# Antibody Fv designs against lipoyl synthase

Target, lipoyl synthase from Pseudomonadota: MFNHNLETVPRLYKAARPGSDFEWSLDLLQKFKQMMPHIPTKSGLMLGLGETDEEVIEVMQRMREHDIDMLTLGQYLQPSRSHLPVQRFVHPDTFAWFAEEGTRMGFKNVASGPLVRSSYHADQQLHGGTDGFKP

Starting Fv, with each chain numbered sequentially: VH: EVQLVESGGGLVQPGGSLRLSCAASGFTLSIANIHWVRQAPGKGLEWVAVIGGNSGNTAYADSVKGRFTISADTSKNTAYLQMNSLRAEDTAVYYCARLDSGGHGVLLYWGQGTLVTVSS VL: DIQMTQSPSSLSASVGDRVTITCRASQDIYDVLAWYQQKPGKAPKLLIYSADSLESGVPSRFSGSGSGTDFTLTISSLQPEDFATYYCQQYLLIRRTFGQGTKVEIK

Backbone model:
């Protein structure tokens, strides 16, 4: 499995991920799939940075257009006061709705919820879950 | 093709009410954020309100908060701006607009505008 | 709210001139800035998003630069069809705000 998290919507990308590029990250995942078509690709977003639900859905569609197989959606919690503030806490029902929409779009696996591993440890998700058992 | 068509503008007395419509075609309103932006004669652009077509979440400019209500009817693929307690300074061309399809969050698609005149 | 201050409020230039319009945000908006062109009687037209990304179909003589609080729109060689009013807009927040506009007139 090849994992590279987008983390947020393009509008908020520089605010949340300085030094990163949204389009480059999508292209990386698609290029990997093209070279290694039998290996699943995975990406995810942290919600509550000020994005709308409709922006999340549009990014999920972009992910499918780039042949990303697996999706994670979790709640953003502020790591320190120097990071972006939490703008909203997404309701569990909204996470469930995103999972339903992701399945309908063709994601092979969707992990969507307030306690998905991104709640306190977004950096660890960027490492692709190297040591830990992930259910 | 994405299109937005505003209607419902006209002349109204101060303190009066008016409802604007934004008819959408070429996309499903339930997956979009619809914004209203106004422009007073000879003046600049002023953002007014937004609604999420699925979430129903709204936000308003301070200048209209408590007087204007944005809503959406997804069965008619139409957004509305209910304007109450109208004032002379609400006189403007009102545009509805939709974000780009790439998720960047910019207002890419605009209607032609509808004129609201608040005058005695 | 984030206030957007444009300058100048108007300018006159000749065809072929290089035109520069500036925009300042009251707080850091990173690169989350758009530029719009508006001609009389028409809706605004998106030119640039993300401070420096050119929208599809927009002529390459338009360019944007800047980040943080200070941004610039440049027209490298002014054409007769560029006679219009230009607006910057922050869209970092759900509640968007526009600059006051810059009217570009042809001498």
């Amino acid at each position: 499995m090849f994992n590279h998290n987008l983390e947020t919507v393009p509008r908020l990308y520089k605010a949340a991920r300085p030094g990163s590029d949204f389009e480059w990250s999508l292209d990386l995942l698609q290029k990997f799939k093209q070279m290694m078509p039998h290996i699943p690709t995975k990406s995810g977003l942290m919600l509550g940075l000020g994005e709308t639900d409709e922006e999340v859905i549009e990014v999920m569609q972009r992910m499918r257009e780039h042949d990303i197989d697996m999706l994670t959606l979790g709640q953003y919690l502020q790591p320190s006061r120097s990071h972006l503030p939490v703008q909203r806490f997404v309701h569990p029902d909204t996470f469930a709705w995103f999972a339903e929409e992701g399945t309908r779009m063709g994601f092979k696996n969707v992990a969507s919820g307030p306690l998905v591993r991104s709640s306190y440890h977004a950096d660890q998700q960027l490492h692709g879950g190297t040591d830990g058992f992930k259910p | 093709e994405v299109q937005l068509v505003e209607s419902g503008g006209g002349l109204v007395q101060p303190g009066g009410s008016l409802r604007l419509s934004c008819a959408a075609s070429g996309f499903t309103l339930s997956i979009a954020n619809i914004h209203w932006v106004r422009q007073a004669p000879g003046k600049g652009l002023e953002w007014v309100a937004v609604i999420g077509g699925n979430s129903g979440n709204t936000a308003y400019a301070d200048s209209v908060k408590g007087r204007f209500t944005i809503s959406a009817d997804t069965s008619k693929n139409t957004a509305y701006l209910q304007m109450n307690s109208l004032r002379a300074e609400d006189t403007a061309v009102y545009y509805c607009a939709r974000l780009d399809s790439g998720g960047h969050g910019v207002l890419l698609y605009w209607g032609q505008g509808t004129l609201v005149t608040v005058s005695s | 709210d984030i206030q957007m201050t444009q300058s100048p409020s108007s300018l006159s230039a000749s065809v072929g001139d290089r035109v520069t319009i500036t925009c300042r945000a009251s707080q850091d908006i990173y690169d989350v800035l758009a530029w719009y062109q508006q001609k009389p009687g028409k809706a605004p037209k998106l030119l640039i998003y993300s401070a420096d990304s050119l929208e599809s179909g927009v002529p390459s003589r338009f360019s944007g630069s800047g980040s943080g609080t200070d941004f610039t729109l440049t027209i490298s060689s002014l054409q007769p069809e560029d006679f219009a009013t230009y607006y910057c807009q922050q869209y970092l927040l759900i509640r968007r705000t526009f600059g006051q506009g810059t009217k570009v007139e042809i001498k």

All structures here are models, and whether a mutation strengthens, weakens or maintains binding is computed rather than measured.

## 1. Heavy-chain G53Q

Heavy-chain G53Q is predicted to be damaging. In the parent, the starting Fv, this CDR-H2 glycine hydrogen-bonds to target E54 through its backbone. The mutant cannot be placed reliably on the target, so its contacts are unknown. A glutamine side chain may crowd the loop or disfavor a backbone shape that glycine allows.

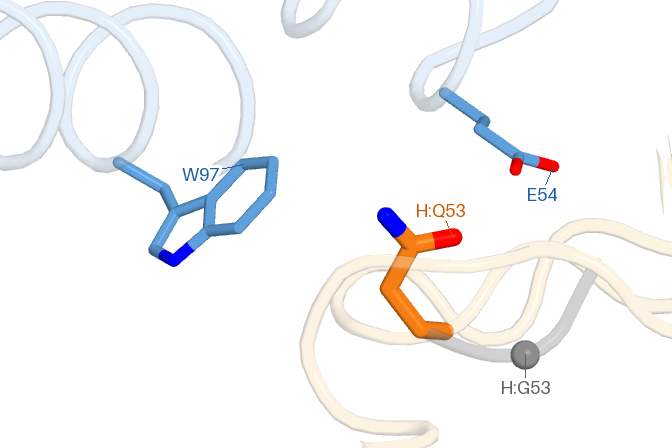
Heavy-chain G53Q near target E54 and W97, with the old side chain gray, the new one orange and target residues blue. Only one of the repeated predictions is pictured each time, with dashes for its possible hydrogen bonds; the description keeps to bonds found in a majority of the models.

## 2. Light-chain I94W

The light-chain I94W mutation is also predicted to be damaging. I94, in CDR-L3, rests against T52 in a target loop, whereas tryptophan yields no dependable model of the complex. Its large, rigid ring may not fit where isoleucine does.

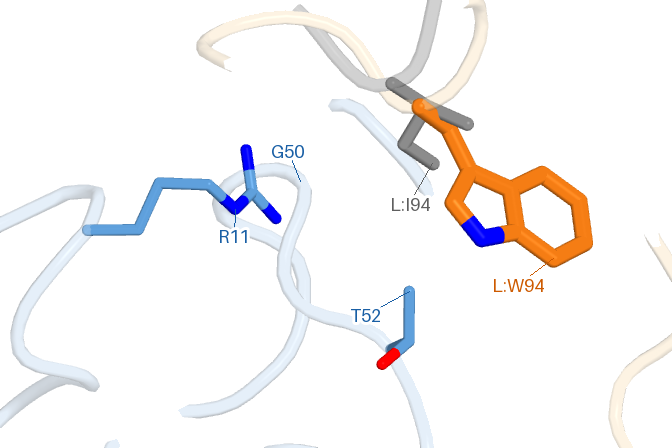
Light-chain I94W with target R11, G50 and T52.

## 3. Heavy-chain S55T

Changing heavy-chain S55 to threonine, S55T, is predicted to be damaging. The parent's serine makes another CDR-H2 backbone hydrogen bond to target E54, and the mutant's binding mode is uncertain. Threonine keeps the hydroxyl, but its branching may strain the turn that presents this backbone.

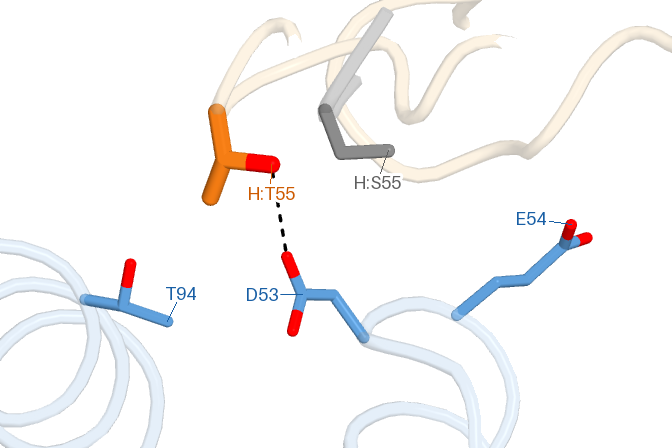
Heavy-chain S55T beside target D53, E54 and T94.

## 4. Heavy-chain D100T

Heavy-chain D100T is predicted to be advantageous. Both aspartate and threonine only graze target E58 from this CDR-H3 position. Nearby, heavy-chain G102 switches its backbone hydrogen bond from target R62 to E58. Removing a negative charge probably lets the loop settle more comfortably beside that glutamate. This mutant becomes the parent.

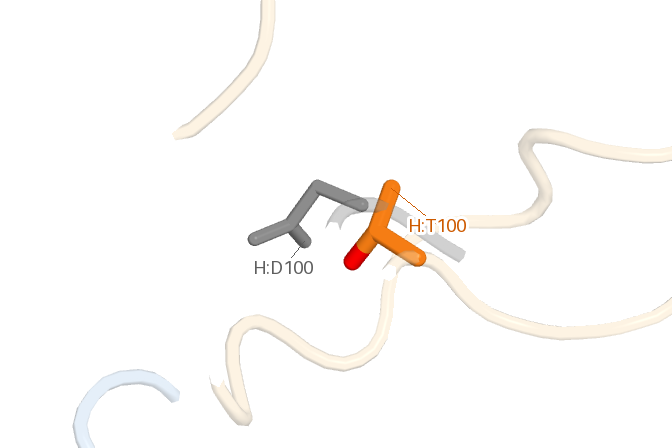
Heavy-chain D100T, with no target residue near enough to be shown.

## 5. Heavy-chain G53L

For heavy-chain G53L, the predicted effect is damaging. G53 has no consistent target contact in the current parent, yet leucine leaves the complex without a trustworthy arrangement. Since polar glutamine and nonpolar leucine both fare worse, glycine's small size or backbone freedom is likely what matters.

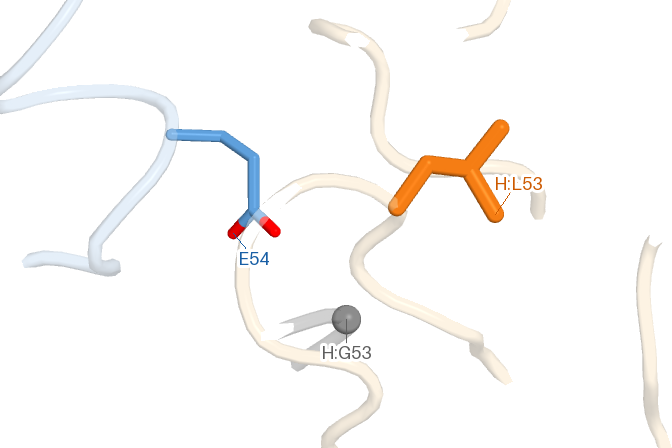
Heavy-chain G53L next to target E54.

## 6. Heavy-chain N54I and light-chain L92Y

Together, heavy-chain N54I and light-chain L92Y are predicted to be advantageous. In CDR-H2, N54 lies against target W97 alone. Isoleucine reaches target D53, E54, I57 and W97 and makes a backbone hydrogen bond to E54. A nonpolar side chain plausibly suits the hydrophobic surface of I57 and W97.

In CDR-L3, tyrosine keeps the backbone hydrogen bond to target R11 and adds packing against target L12. Elsewhere, heavy-chain N33 stops packing against target T52, and heavy-chain R98 loses its salt bridge to target E58. The broader packing appears to outweigh these losses, although neither mutation can be credited separately. Both are carried forward.

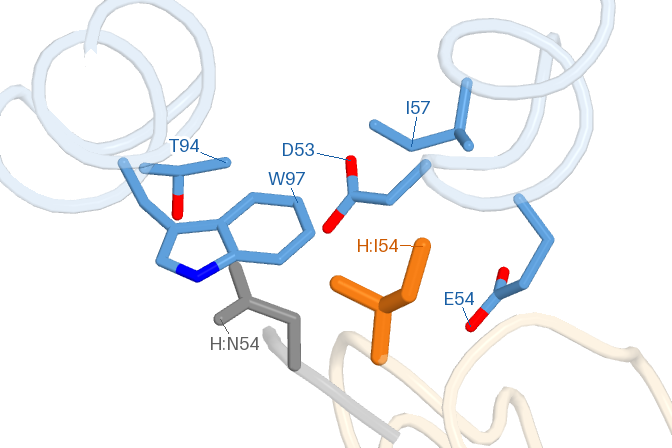
Heavy-chain N54I among target D53, E54, I57, T94 and W97.

## 7. Heavy-chain G103S and light-chain L92 variant Y92P

Combining heavy-chain G103S with light-chain Y92P is predicted to be strongly damaging. In the parent, the backbone of G103 in CDR-H3 bonds to target E58, while Y92 bonds to target R11 and touches L12. No convincing complex emerges for the mutant. Serine may restrict a glycine-rich loop, and proline removes both the aromatic ring and the backbone NH. Either mutation could be responsible.

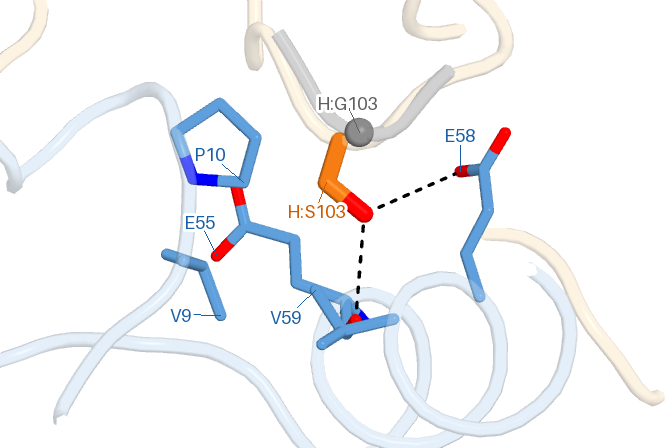
Heavy-chain G103S with target V9, P10, E55, E58 and V59.

## 8. Heavy-chain G52N and I54N

The heavy-chain pair G52N and I54N is predicted to be severely damaging. G52 only brushes target E54, whereas I54 covers the patch around target I57 and W97. The mutant's placement is unresolved. Restoring asparagine at position 54 presumably gives up nonpolar packing, but earlier parents accommodate it, so added bulk at position 52 may contribute too.

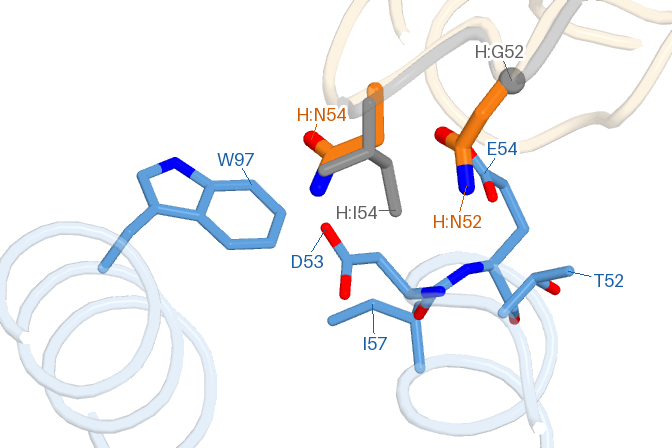
Heavy-chain G52N and I54N, overlaid on the parent's pose, near target T52, D53, E54, I57 and W97.

## 9. Heavy-chain N33Y

Heavy-chain N33Y is predicted to be highly damaging. This CDR-H1 asparagine hydrogen-bonds to target T52 and sits against E54. With tyrosine, the Fv finds no well-defined position on the target. The ring is probably too bulky for a site occupied by a short polar side chain.

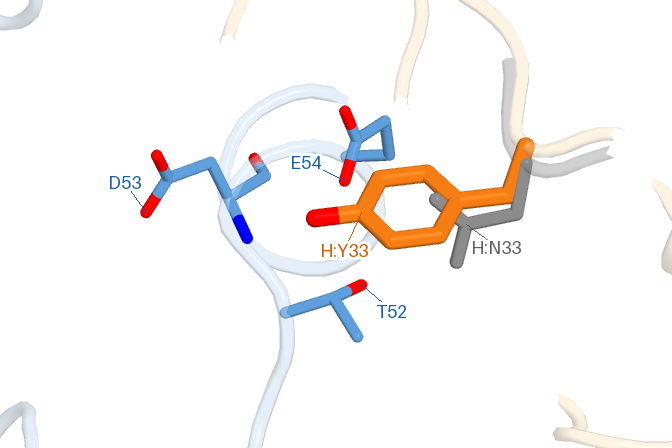
Heavy-chain N33Y, superimposed on the parent's pose, beside target T52, D53 and E54.

## 10. Light-chain Y30E

A strongly damaging effect is predicted for light-chain Y30E. The CDR-L1 tyrosine lies against K14 and A15 on a target helix. Glutamate could in principle pair with the lysine, but the mutant gives no reliable complex. This suggests that the ring's packing is worth more here than a complementary charge.

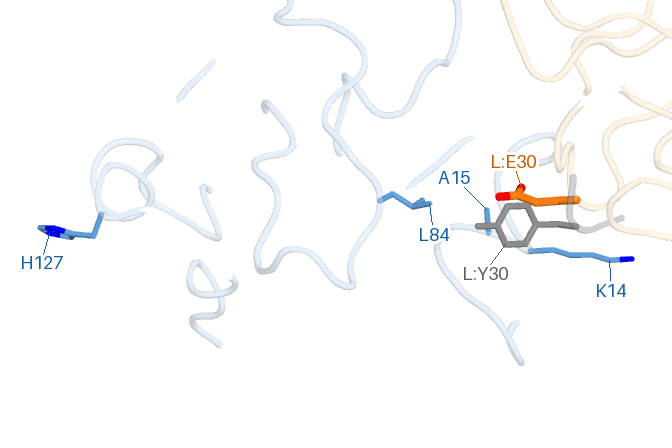
Light-chain Y30E with target K14, A15, L84 and H127.

## 11. Heavy-chain N33K and I54Y

Heavy-chain N33K with I54Y is predicted to be severely damaging. The pair replaces both the asparagine bonded to target T52 and the isoleucine nestled against target I57 and W97, and the new contacts cannot be established. Lysine may be too long despite the acidic neighborhood, and tyrosine may overfill the isoleucine's site. Their effects cannot be separated.

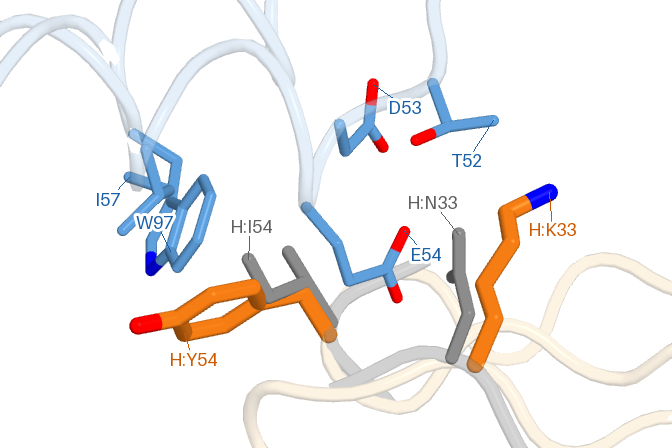
Heavy-chain N33K and I54Y near target T52, D53, E54, I57 and W97.

## 12. Light-chain Y30N

Light-chain Y30N is predicted to be highly damaging. Without the tyrosine against target K14 and A15, the binding mode is again uncertain. Neutral asparagine shares glutamate's outcome, which points to loss of the broad aromatic surface as the common cause.

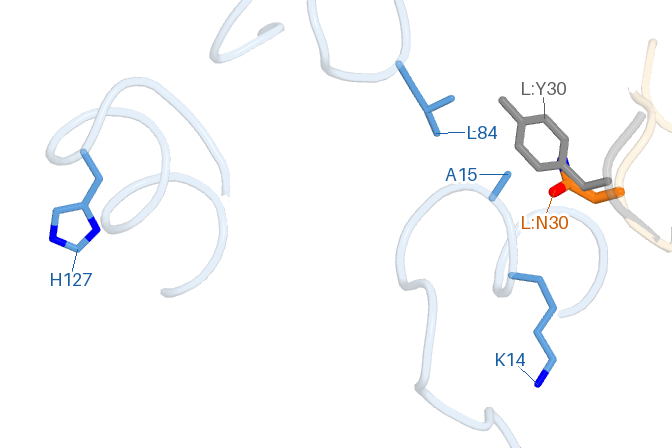
Light-chain Y30N with target K14, A15, L84 and H127.

## 13. Light-chain R96W

The light-chain R96W mutation is predicted to be advantageous. In the parent, this CDR-L3 arginine places a positive charge close to target R11. Tryptophan makes no persistent target contact, so the benefit probably comes from relieving that repulsion.

The Fv also shifts on the target. Heavy-chain I31 now packs against target W97, the heavy-chain I54 backbone bonds to target D53, and heavy-chain R98 forms a salt bridge with target E54. In exchange, heavy-chain N33 loses its hydrogen bond to target T52 and its packing against E54, and heavy-chain G53 loses a backbone bond to E54. This mutant becomes the parent.

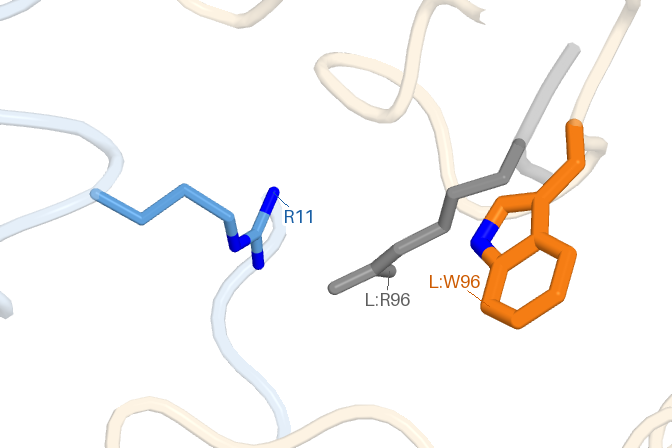
Light-chain R96W and target R11.

## 14. Heavy-chain A32R and light-chain L93I

Pairing heavy-chain A32R with light-chain L93I is predicted to be strongly damaging. In CDR-H1, A32 hardly reaches target E54, while arginine packs against it and forms salt bridges with target E54 and E58. In CDR-L3, isoleucine turns a marginal contact with target Q87 into packing. Heavy-chain N33 also gains a backbone bond to target E54.

However, heavy-chain R98 loses its salt bridge to target E54, and heavy-chain T100 loses a hydrogen bond to target E58. The new arginine may compete with CDR-H3 for these glutamates, but the contacts do not fully explain so large a decline or show which mutation causes it.

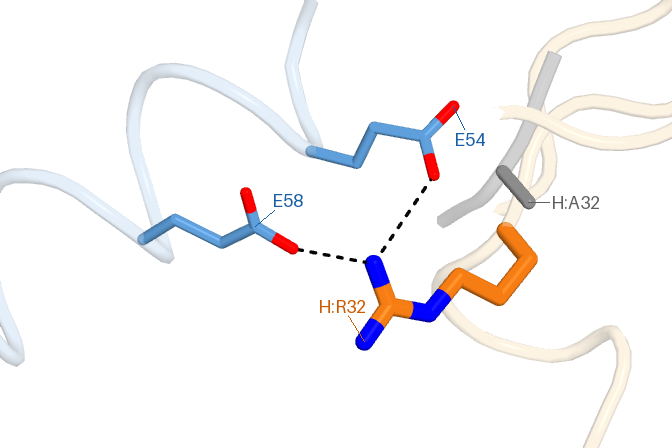
Heavy-chain A32R with target E54 and E58.

## Best design

The best design is mutant 13, which carries heavy-chain N54I and D100T with light-chain L92Y and R96W. It is predicted to bind far better than the starting Fv, with moderate confidence in the modelled interface.

Its sequence: VH: EVQLVESGGGLVQPGGSLRLSCAASGFTLSIANIHWVRQAPGKGLEWVAVIGGISGNTAYADSVKGRFTISADTSKNTAYLQMNSLRAEDTAVYYCARLTSGGHGVLLYWGQGTLVTVSS VL: DIQMTQSPSSLSASVGDRVTITCRASQDIYDVLAWYQQKPGKAPKLLIYSADSLESGVPSRFSGSGSGTDFTLTISSLQPEDFATYYCQQYYLIRWTFGQGTKVEIK

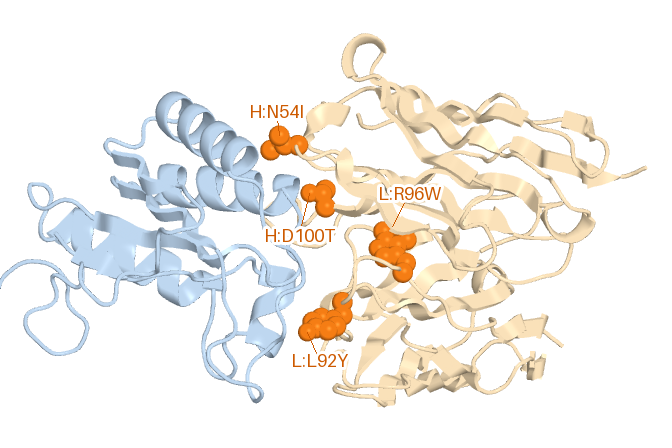
The complete final complex, with the target pale blue, the Fv pale orange and side chains that differ from the start shown as orange spheres.

## What the target wants

On the target helix bearing R11, L12, K14 and A15, the predictions favor light-chain aromatic packing. Y30 covers K14 and A15, Y92 lies against L12 and A15, and the backbones of Y91 and Y92 bond to R11. Light-chain position 96 does better as neutral tryptophan than as arginine.

Around target I57, W97 and F98, the predictions favor medium-sized nonpolar side chains, supplied by heavy-chain I31 and I54. The acidic surface takes polar partners from CDR-H3: heavy-chain R98 pairs with target E54, while T100, S101 and the G102 backbone bond to target E58. The heavy-chain G103 backbone bonds to target R62.

The predictions favor keeping heavy-chain N33, G53 and S55 and light-chain I94, where every larger replacement tried fares worse. They argue against like charges near target R11 or E58, and against replacing light-chain Y30 with a smaller polar residue. Extra salt bridges are no guarantee of improvement, particularly when existing contacts are displaced.